User: The target is an acetyl-CoA carboxylase zinc finger domain-containing protein from Bacillota.

Target sequence: MKEKQLSLFKLLKFNKNPDKEIPENIHLEKNQLWCPYCSNIVVFVRDKRLGVKKCPICSITINDYWVKKVNHLV

Starting antibody Fv, with heavy (HC) and light (LC) chains each numbered sequentially: VH: QVQLVQSGAEVKKPGASVKVSCKASGYNFLDSYMEWVRQAPRQGLEWMGEIFPLYDVVRLNQKFKDRVTMTRDTSTSTVYMELSSLRSEDTAVYYCARDDDELSMGYWGQGTLVTVSS VL: DIVMTQTPLSLSVTPGQPASISCRSSQSLLNRNGRTPLYWYLHKPGQPPQLLIYEVSKRFSGVPDRFSGSGSGTDFTLKISRVEAEDVGVYYCMQARQIPDTFGGGTKVEIK

Computed backbone of the complex, before any changes:
């Protein structure tokens, strides 16, 4: 995907309504979460700039309401 | 142990391109950022950009965005940095470096000298 | 871009004496999550750079405790309590608060 098209794709993801639940057939490994904005299994990794874990694809952080809610995080 | 092995030195003419490789071993290649940094002779360090191999997500220093391409080959655990439209001021040692959690560039490749001369 | 200004440009230190290096950023490095992504590296001749300090004051694995970092906001310091011959090289601060990551101009440390 070209850099320009990736930037447009990120803008569309920013405006996407989040998933409210994980699909039934999804199995998460210990280090995986469901990203409700990417609708995919994602390894959240610490972003050195923010100091917190985030989705490397869309940049949503682990502190997001829907990330916490769909993954049952406190 | 973490090991980053870079491709060998290159000599290029102005206007050419160079592609430097960085082969990783000893850690989970896919879920760690790989950084690229260069140092021109008698100059400081300059950050060029980073790639997250699992998702092929690249963030670049805008100074280079039109001339730098960062890619990876997941089957060989290798990242590449390609710099096009080379100028004499691109003569530098190019380094790959791996982040680990909150550590920025804790592990470095040995460096690749790229010389651009007419 | 965040400009990182290091002082002094060079130090000539008698072995066993302390050294202090200043790094100042053009804007605060404190992020909205309470973290300060400020790093120190040592670049010895003939070797790649090596990480010394992360998050202002945390030593990387294997770094001797004679190295310490401090500071906040825009003003940061690296101290070497007793300089040894193996500490010779160029020291760089770096910020990862915002893209692009930027380094200070470097401080060359020599033994006299």
């Amino acid at each position: 995907m070209k850099e320009k098209q990736l930037s447009l794709f990120k803008l569309l993801k920013f405006n996407k309504n989040p998933d409210k639940e994980i699909p039934e057939n999804i199995h998460l490994e210990k280090n995986q979460l469901w990203c409700p904005y990417c609708s995919n299994i994602v390894v959240f990794v610490r972003d050195k700039r923010l100091g917190v874990k985030k989705c490397p694809i869309c940049s949503i952080t682990i502190n997001d309401y829907w990330v916490k809610k769909v993954n049952h995080l406190v | 142990q973490v090991q980053l092995v870079q491709s060998g030195a290159e000599v290029k003419k102005p206007g050419a391109s160079v592609k430097v490789s960085c082969k990783a071993s000893g850690y989970n290649f896919l879920d760690s950022y790989m950084e690229w940094v260069r140092q021109a002779p008698r100059q400081g360090l300059e950050w060029m950009g980073e790639i997250f191999p699992l998702y092929d997500v690249v963030r670049l220093n805008q100074k280079f965005k039109d001339r730098v391409t960062m890619t990876r080959d997941t089957s060989t655990s290798t990242v590449y940095m390609e710099l096009s439209s080379l100028r004499s001021e691109d003569t530098a040692v190019y380094y790959c470096a791996r982040d680990d959690d909150e550590l920025s560039m804790g592990y470095w490749g040995q460096g690749t000298l790229v010389t651009v001369s007419s | 871009d965040i400009v990182m200004t290091q002082t002094p440009l060079s130090l000539s230190v008698t072995p066993g004496q302390p050294a202090s290096i200043s790094c100042r950023s053009s804007q605060s490095l404190l992020n909205r999550n309470g973290r300060t992504p400020l790093y120190w590296y040592l670049h010895k001749p003939g070797q790649p750079p090596q990480l010394l300090i992360y998050e202002v004051s945390k030593r990387f694995s294997g770094v001797p405790d004679r190295f310490s970092g401090s500071g906040s906001g825009t003003d940061f310091t690296l101290k070497i309590s007793r300089v040894e011959a193996e500490d010779v090289g160029v020291y760089y601060c770096m910020q990862a608060r915002q893209i692009p990551d930027t380094f200070g101009g470097g401080t060359k440390v020599e033994i006299k």

Expert: Every structure and binding outcome here is a computed prediction, not a measurement.

User: What does HC E102P do in CDR-H3?

Expert: It is predicted to be harmful. HC E102 only grazes target R46, yet the variant has no reliable bound pose. Proline restricts the backbone, so the cost may lie in loop shape more than in the lost contact.

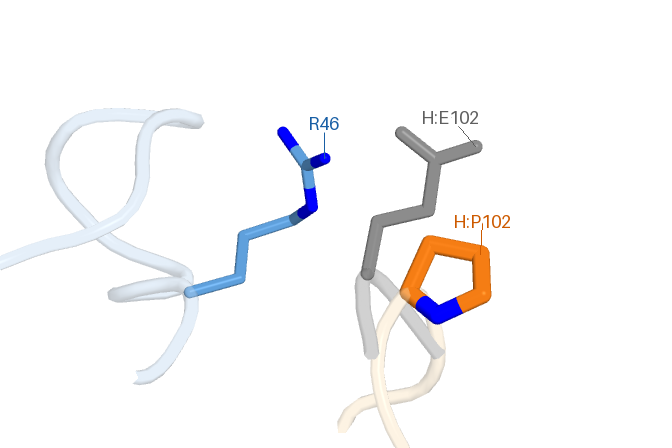
HC E102P is shown near target R46, with the old side chain gray, the new one orange and target residues blue. Only one of the repeated predictions is pictured each time, with dashes for its possible hydrogen bonds; the text goes by what most predictions agree on, which may be fewer bonds.

User: How about LC N31G in CDR-L1?

Expert: This is expected to reduce affinity sharply. LC N31 hydrogen-bonds to the backbone of target R49 and L50 and rests against L50. Glycine has no side chain to do either job, which probably explains why the model cannot place the variant with confidence.

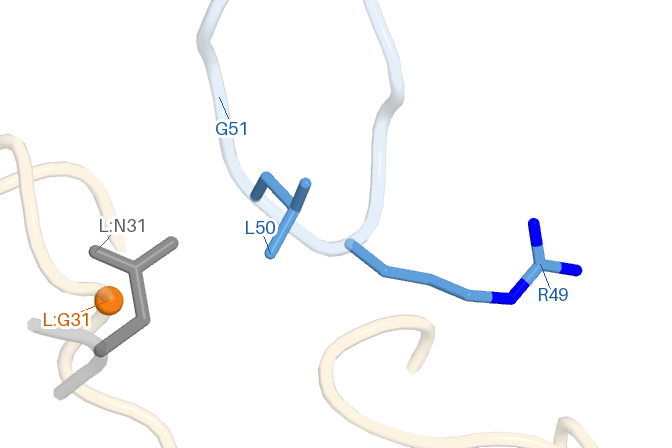
LC N31G is shown with target R49, L50 and G51.

User: And LC A96D in CDR-L3?

Expert: The variant is far less likely to bind, by the model. LC A96 sits against target K48, and with aspartate no dependable complex emerges. An acid beside lysine looks attractive, but several binder acids already surround K48, so another may bring crowding and repulsion.

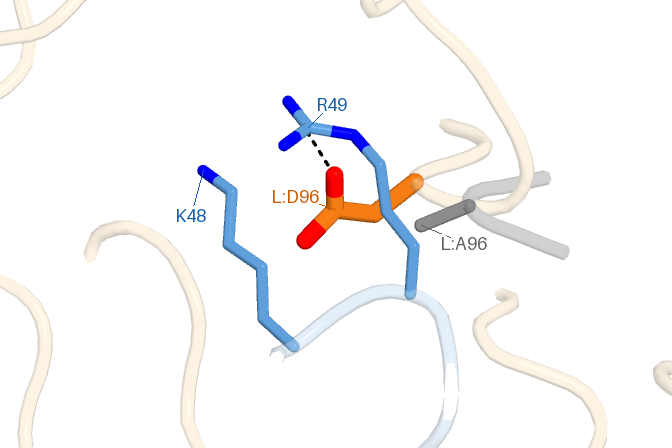
LC A96D is shown beside target K48 and R49.

User: What happens with HC Y33H in CDR-H1?

Expert: It is predicted to diminish binding. HC Y33 lightly brushes target V45, R46, K54 and P56, while histidine leaves the pose uncertain. The smaller, more polar ring may fill this space less well.

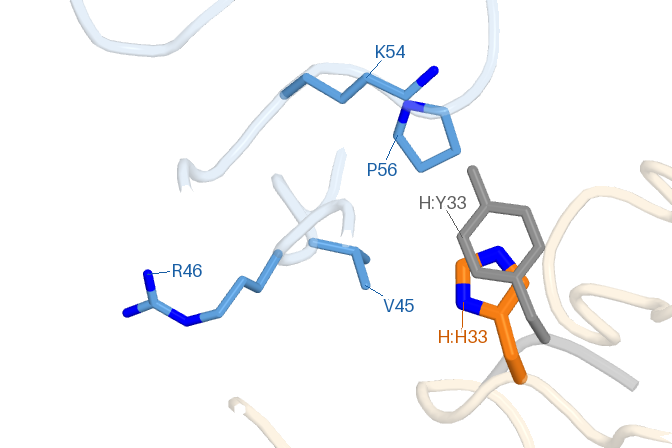
HC Y33H is shown among target V45, R46, K54 and P56.

User: How does HC L54I in CDR-H2 fare?

Expert: A large loss of affinity is expected. HC L54 lies against target V43, and the variant has no trustworthy pose. Isoleucine is also hydrophobic but branches closer to the backbone, which suggests that shape matters here.

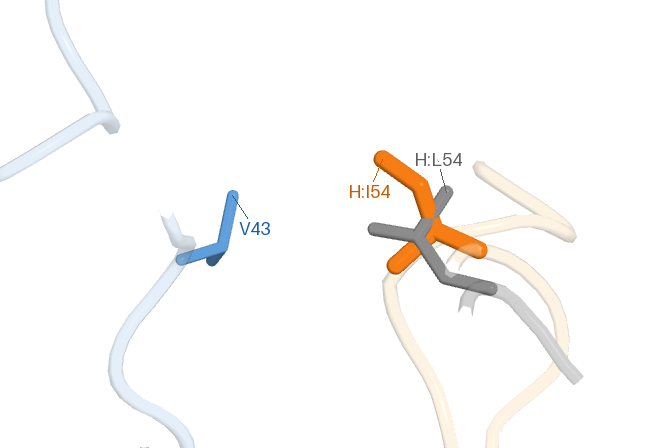
HC L54I is shown next to target V43.

User: What about HC D31T in CDR-H1?

Expert: It is predicted to boost binding greatly, and this variant becomes the parent. HC D31 skims target N31, V43 and V45. Threonine keeps only the faint valine contacts, while HC D101 newly leans on target R46. Removing a charge beside hydrophobic residues may help, though these small contact changes do not fully explain so large a gain.

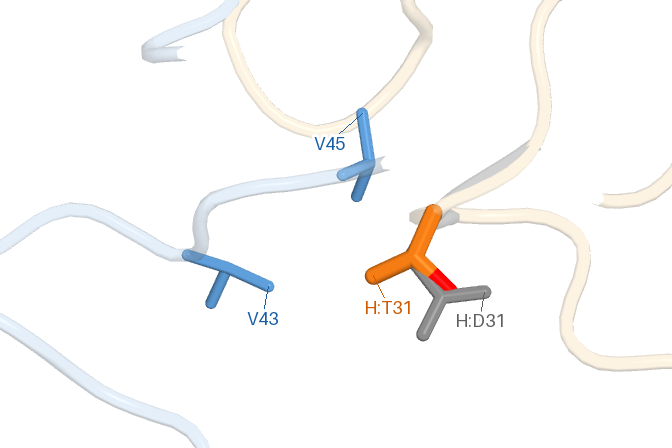
HC D31T is shown with target V43 and V45, the old binder overlaid on the new pose.

User: On that parent, what does HC Y55M in CDR-H2 do?

Expert: The substitution is predicted to be very harmful. HC Y55 nestles against target V42, P56 and I57 and hydrogen-bonds to the V43 backbone. Methionine yields no convincing pose, plausibly because a flexible hydrophobic chain replaces neither the ring nor its hydroxyl.

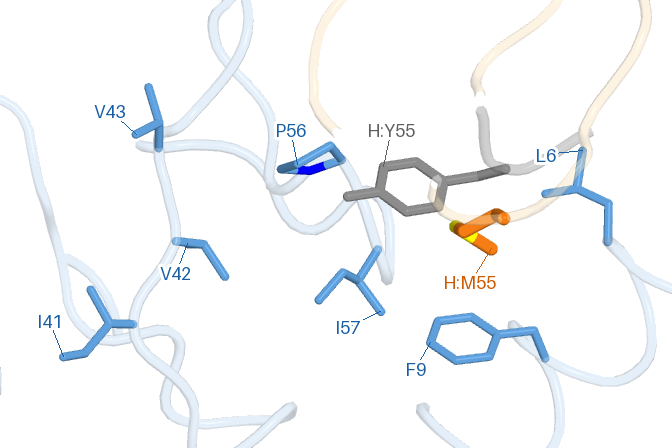
HC Y55M is shown with target L6, F9, I41, V42, V43, P56 and I57.

User: And HC Y33T?

Expert: Affinity is expected to fall. In this parent, HC Y33 has glancing contact with target V45, D47, K54 and P56. Threonine makes no lasting contact, and the salt bridge from HC R59 to target D47 disappears. The ring may help position its neighbors.

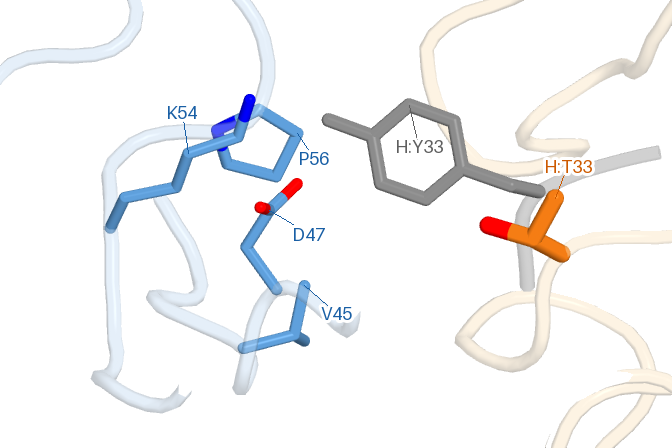
HC Y33T is shown with target V45, D47, K54 and P56.

User: What is the outcome for HC F52Y in CDR-H2?

Expert: By the model, binding becomes much less likely. HC F52 presses against target V45 and P56, whereas the variant cannot be placed reliably. Tyrosine adds only a hydroxyl, so this hydrophobic spot may lack room or a hydrogen-bond partner for it.

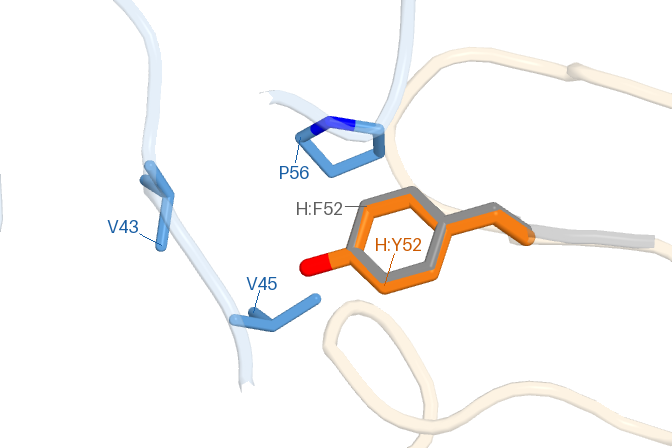
HC F52Y is shown with target V45 and P56, the variant overlaid on the parent's pose.

User: How about HC Y55N?

Expert: It is predicted to diminish binding severely, and no clear pose remains. Asparagine can form hydrogen bonds, but is probably too short to reach the target V43 backbone or cover V42, P56 and I57 as tyrosine does. Together with methionine, it suggests that this site needs both ring and polar tip.

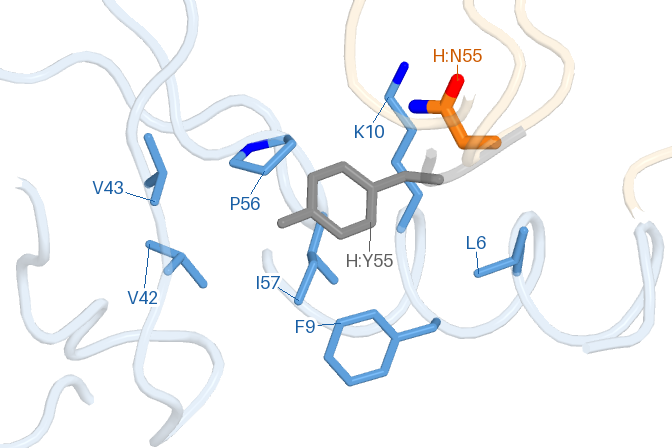
HC Y55N is shown with target L6, F9, K10, V42, V43, P56 and I57.

User: What does HC Y33V give?

Expert: A steep drop in predicted affinity. Valine gives up tyrosine's light contacts with target V45, D47, K54 and P56. Target K48 also loses its salt bridge to HC D99 and its packing with HC S104. Histidine, threonine and valine all fall short, consistent with the larger ring bracing the surrounding interface.

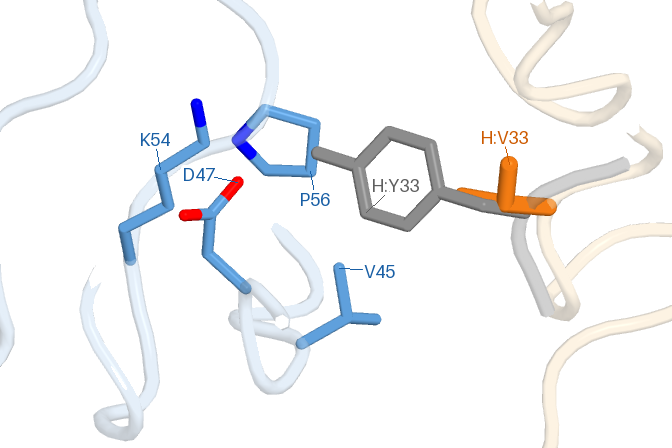
HC Y33V is shown with target V45, D47, K54 and P56.

User: And HC R59N in CDR-H2?

Expert: It is predicted to be harmless but no help, so the parent stays. HC R59 forms a salt bridge with target D47 while lying near the positive R49 and K54. Asparagine has no persistent target contact, so lost attraction and relieved repulsion may cancel.

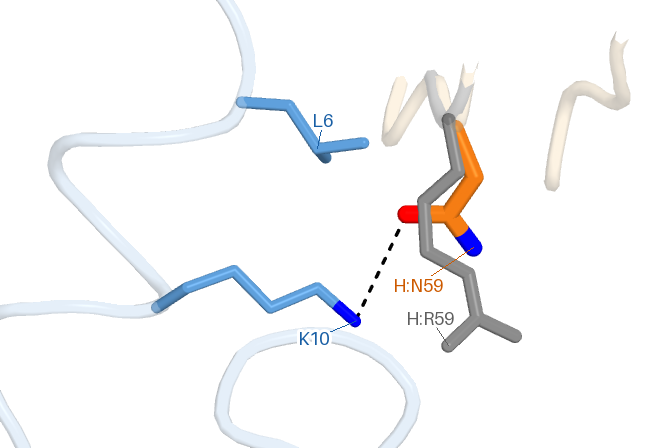
HC R59N is shown with target L6 and K10, the old binder overlaid on the new pose.

User: What about HC E35L in CDR-H1?

Expert: Expected affinity is about the same, and the substitution is not kept. The salt bridge from HC E35 to target K48 gives way to a faint touch, while LC N31 gains packing against target L50. The other acids around K48 may make this bridge dispensable.

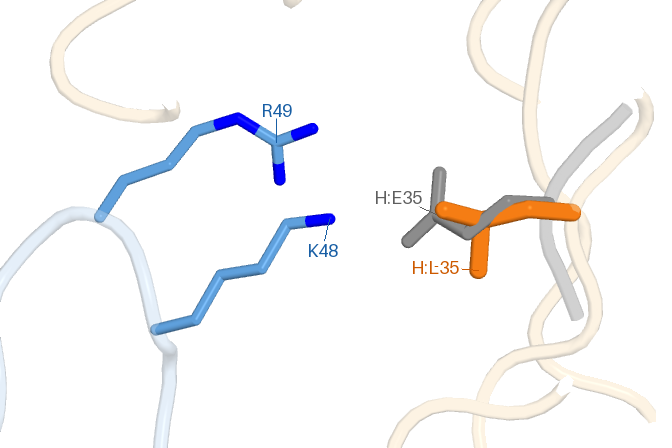
HC E35L is shown beside target K48 and R49.

User: How does LC Y39A in CDR-L1 compare?

Expert: This variant is less likely to bind, by the model. LC Y39 only just reaches target K48, and alanine makes no stable contact. HC S104 also loses its hydrogen bond and packing with K48, and HC D101 its salt bridge with target R46. The tyrosine may therefore support CDR-H3.

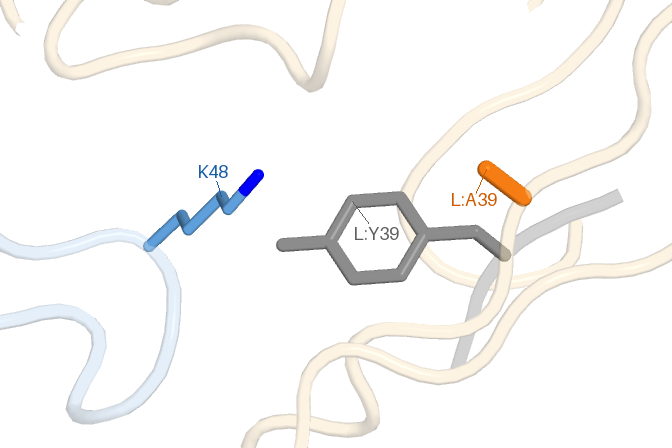
LC Y39A is shown near target K48.

User: What happens with HC D101G in CDR-H3?

Expert: It is expected to enhance affinity, and joins HC D31T in the new parent. HC D101 lies against target R46 and forms a salt bridge with it. Glycine instead uses its backbone to hydrogen-bond with R46 and with the backbone of target K48. Its small size and flexibility probably let the loop settle closer.

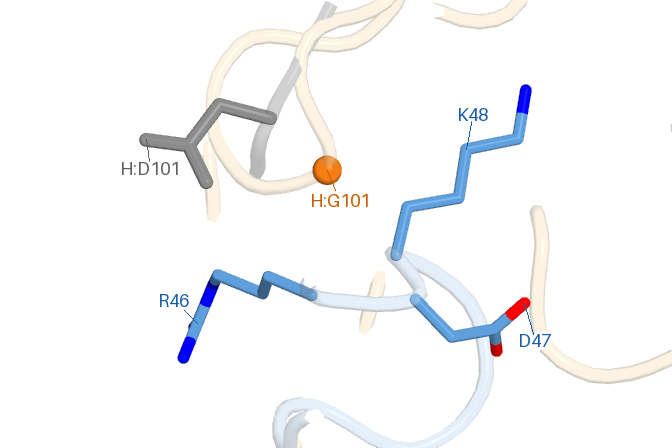
HC D101G is shown with target R46, D47 and K48.

User: And HC G101R from there?

Expert: Arginine is predicted to be strongly harmful. It rests against target R46, but both of glycine's backbone hydrogen bonds vanish, as does the packing of HC D99 against target K48. Bulk may displace the loop, and a positive charge probably suits these basic neighbors poorly.

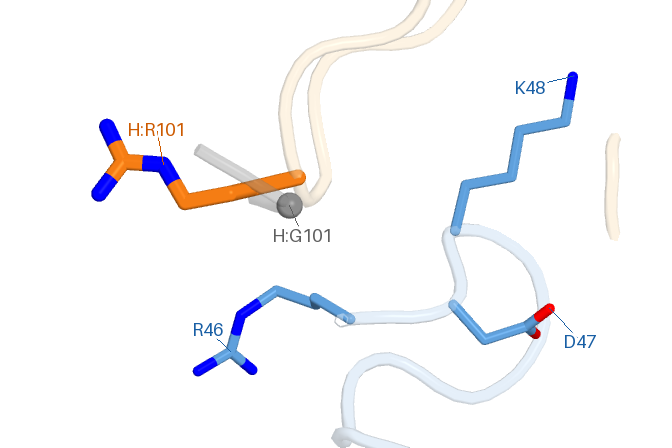
HC G101R is shown with target R46, D47 and K48.

User: What does HC E35Y do?

Expert: The model expects reduced affinity. Tyrosine trades the salt bridge with target K48 for a hydrogen bond and packing, while HC R59 loses its bridge to target D47. Since leucine is tolerated in the earlier parent, ring bulk is a likelier cause than lost charge.

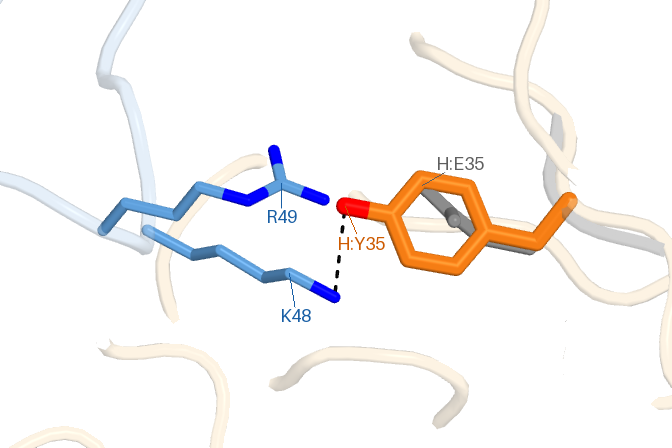
HC E35Y is shown with target K48 and R49, the old binder overlaid on the new pose.

User: How about HC F52H?

Expert: Binding is predicted to diminish greatly. Phenylalanine covers target V45 and P56, while histidine gives no credible pose. As with tyrosine, a more polar ring seems a poor match for this patch.

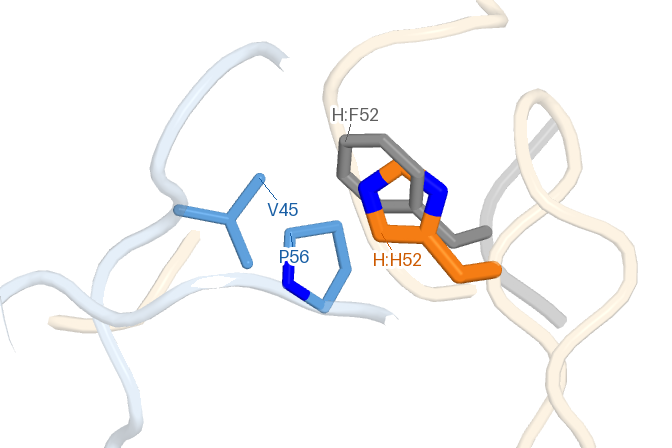
HC F52H is shown beside target V45 and P56.

User: Which variant ranks best overall, and what does this target want from a binder?

Expert: The best carries HC D31T and HC D101G. Its interface is modeled with confidence, and it is predicted to bind far better than the start.

Its sequence: VH: QVQLVQSGAEVKKPGASVKVSCKASGYNFLTSYMEWVRQAPRQGLEWMGEIFPLYDVVRLNQKFKDRVTMTRDTSTSTVYMELSSLRSEDTAVYYCARDDGELSMGYWGQGTLVTVSS VL: DIVMTQTPLSLSVTPGQPASISCRSSQSLLNRNGRTPLYWYLHKPGQPPQLLIYEVSKRFSGVPDRFSGSGSGTDFTLKISRVEAEDVGVYYCMQARQIPDTFGGGTKVEIK

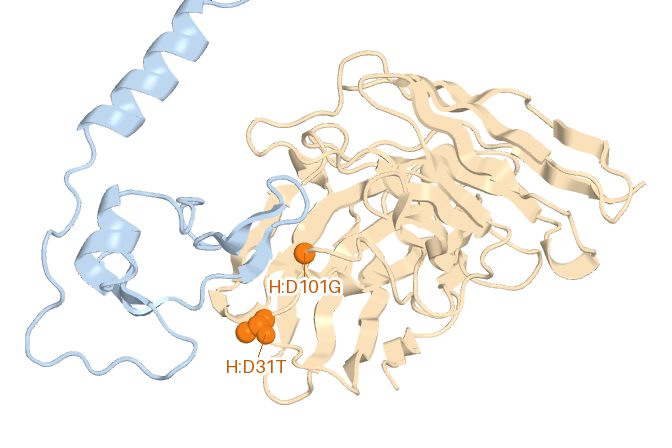
The whole final complex is shown with the target pale blue, the binder pale orange and the side chains that differ from the start as orange spheres.

The predictions favor a closely fitted CDR-H2 over the hydrophobic target residues V42, V43, V45, P56 and I57. That means a nonpolar ring at HC F52, leucine's shape at HC L54, and a ring with a hydrogen-bonding tip at HC Y55. Nearby, they prefer neutral threonine to aspartate at HC 31.

Along the target's basic stretch, they favor backbone hydrogen bonds from HC G101, an amide at LC N31 to hold the target backbone, and a small, uncharged LC A96. Acids meet target K48 and R49 through HC E35, E50 and D99 and LC D101. Of these, only HC E35 is varied, and its charge appears dispensable, as does that of HC R59.

The predictions argue against shrinking HC Y33 or LC Y39 despite their light contacts, adding an acid at LC 96, or placing arginine at HC 101 or tyrosine at HC 35. At HC 52 and 54, even conservative substitutions carry a large predicted cost.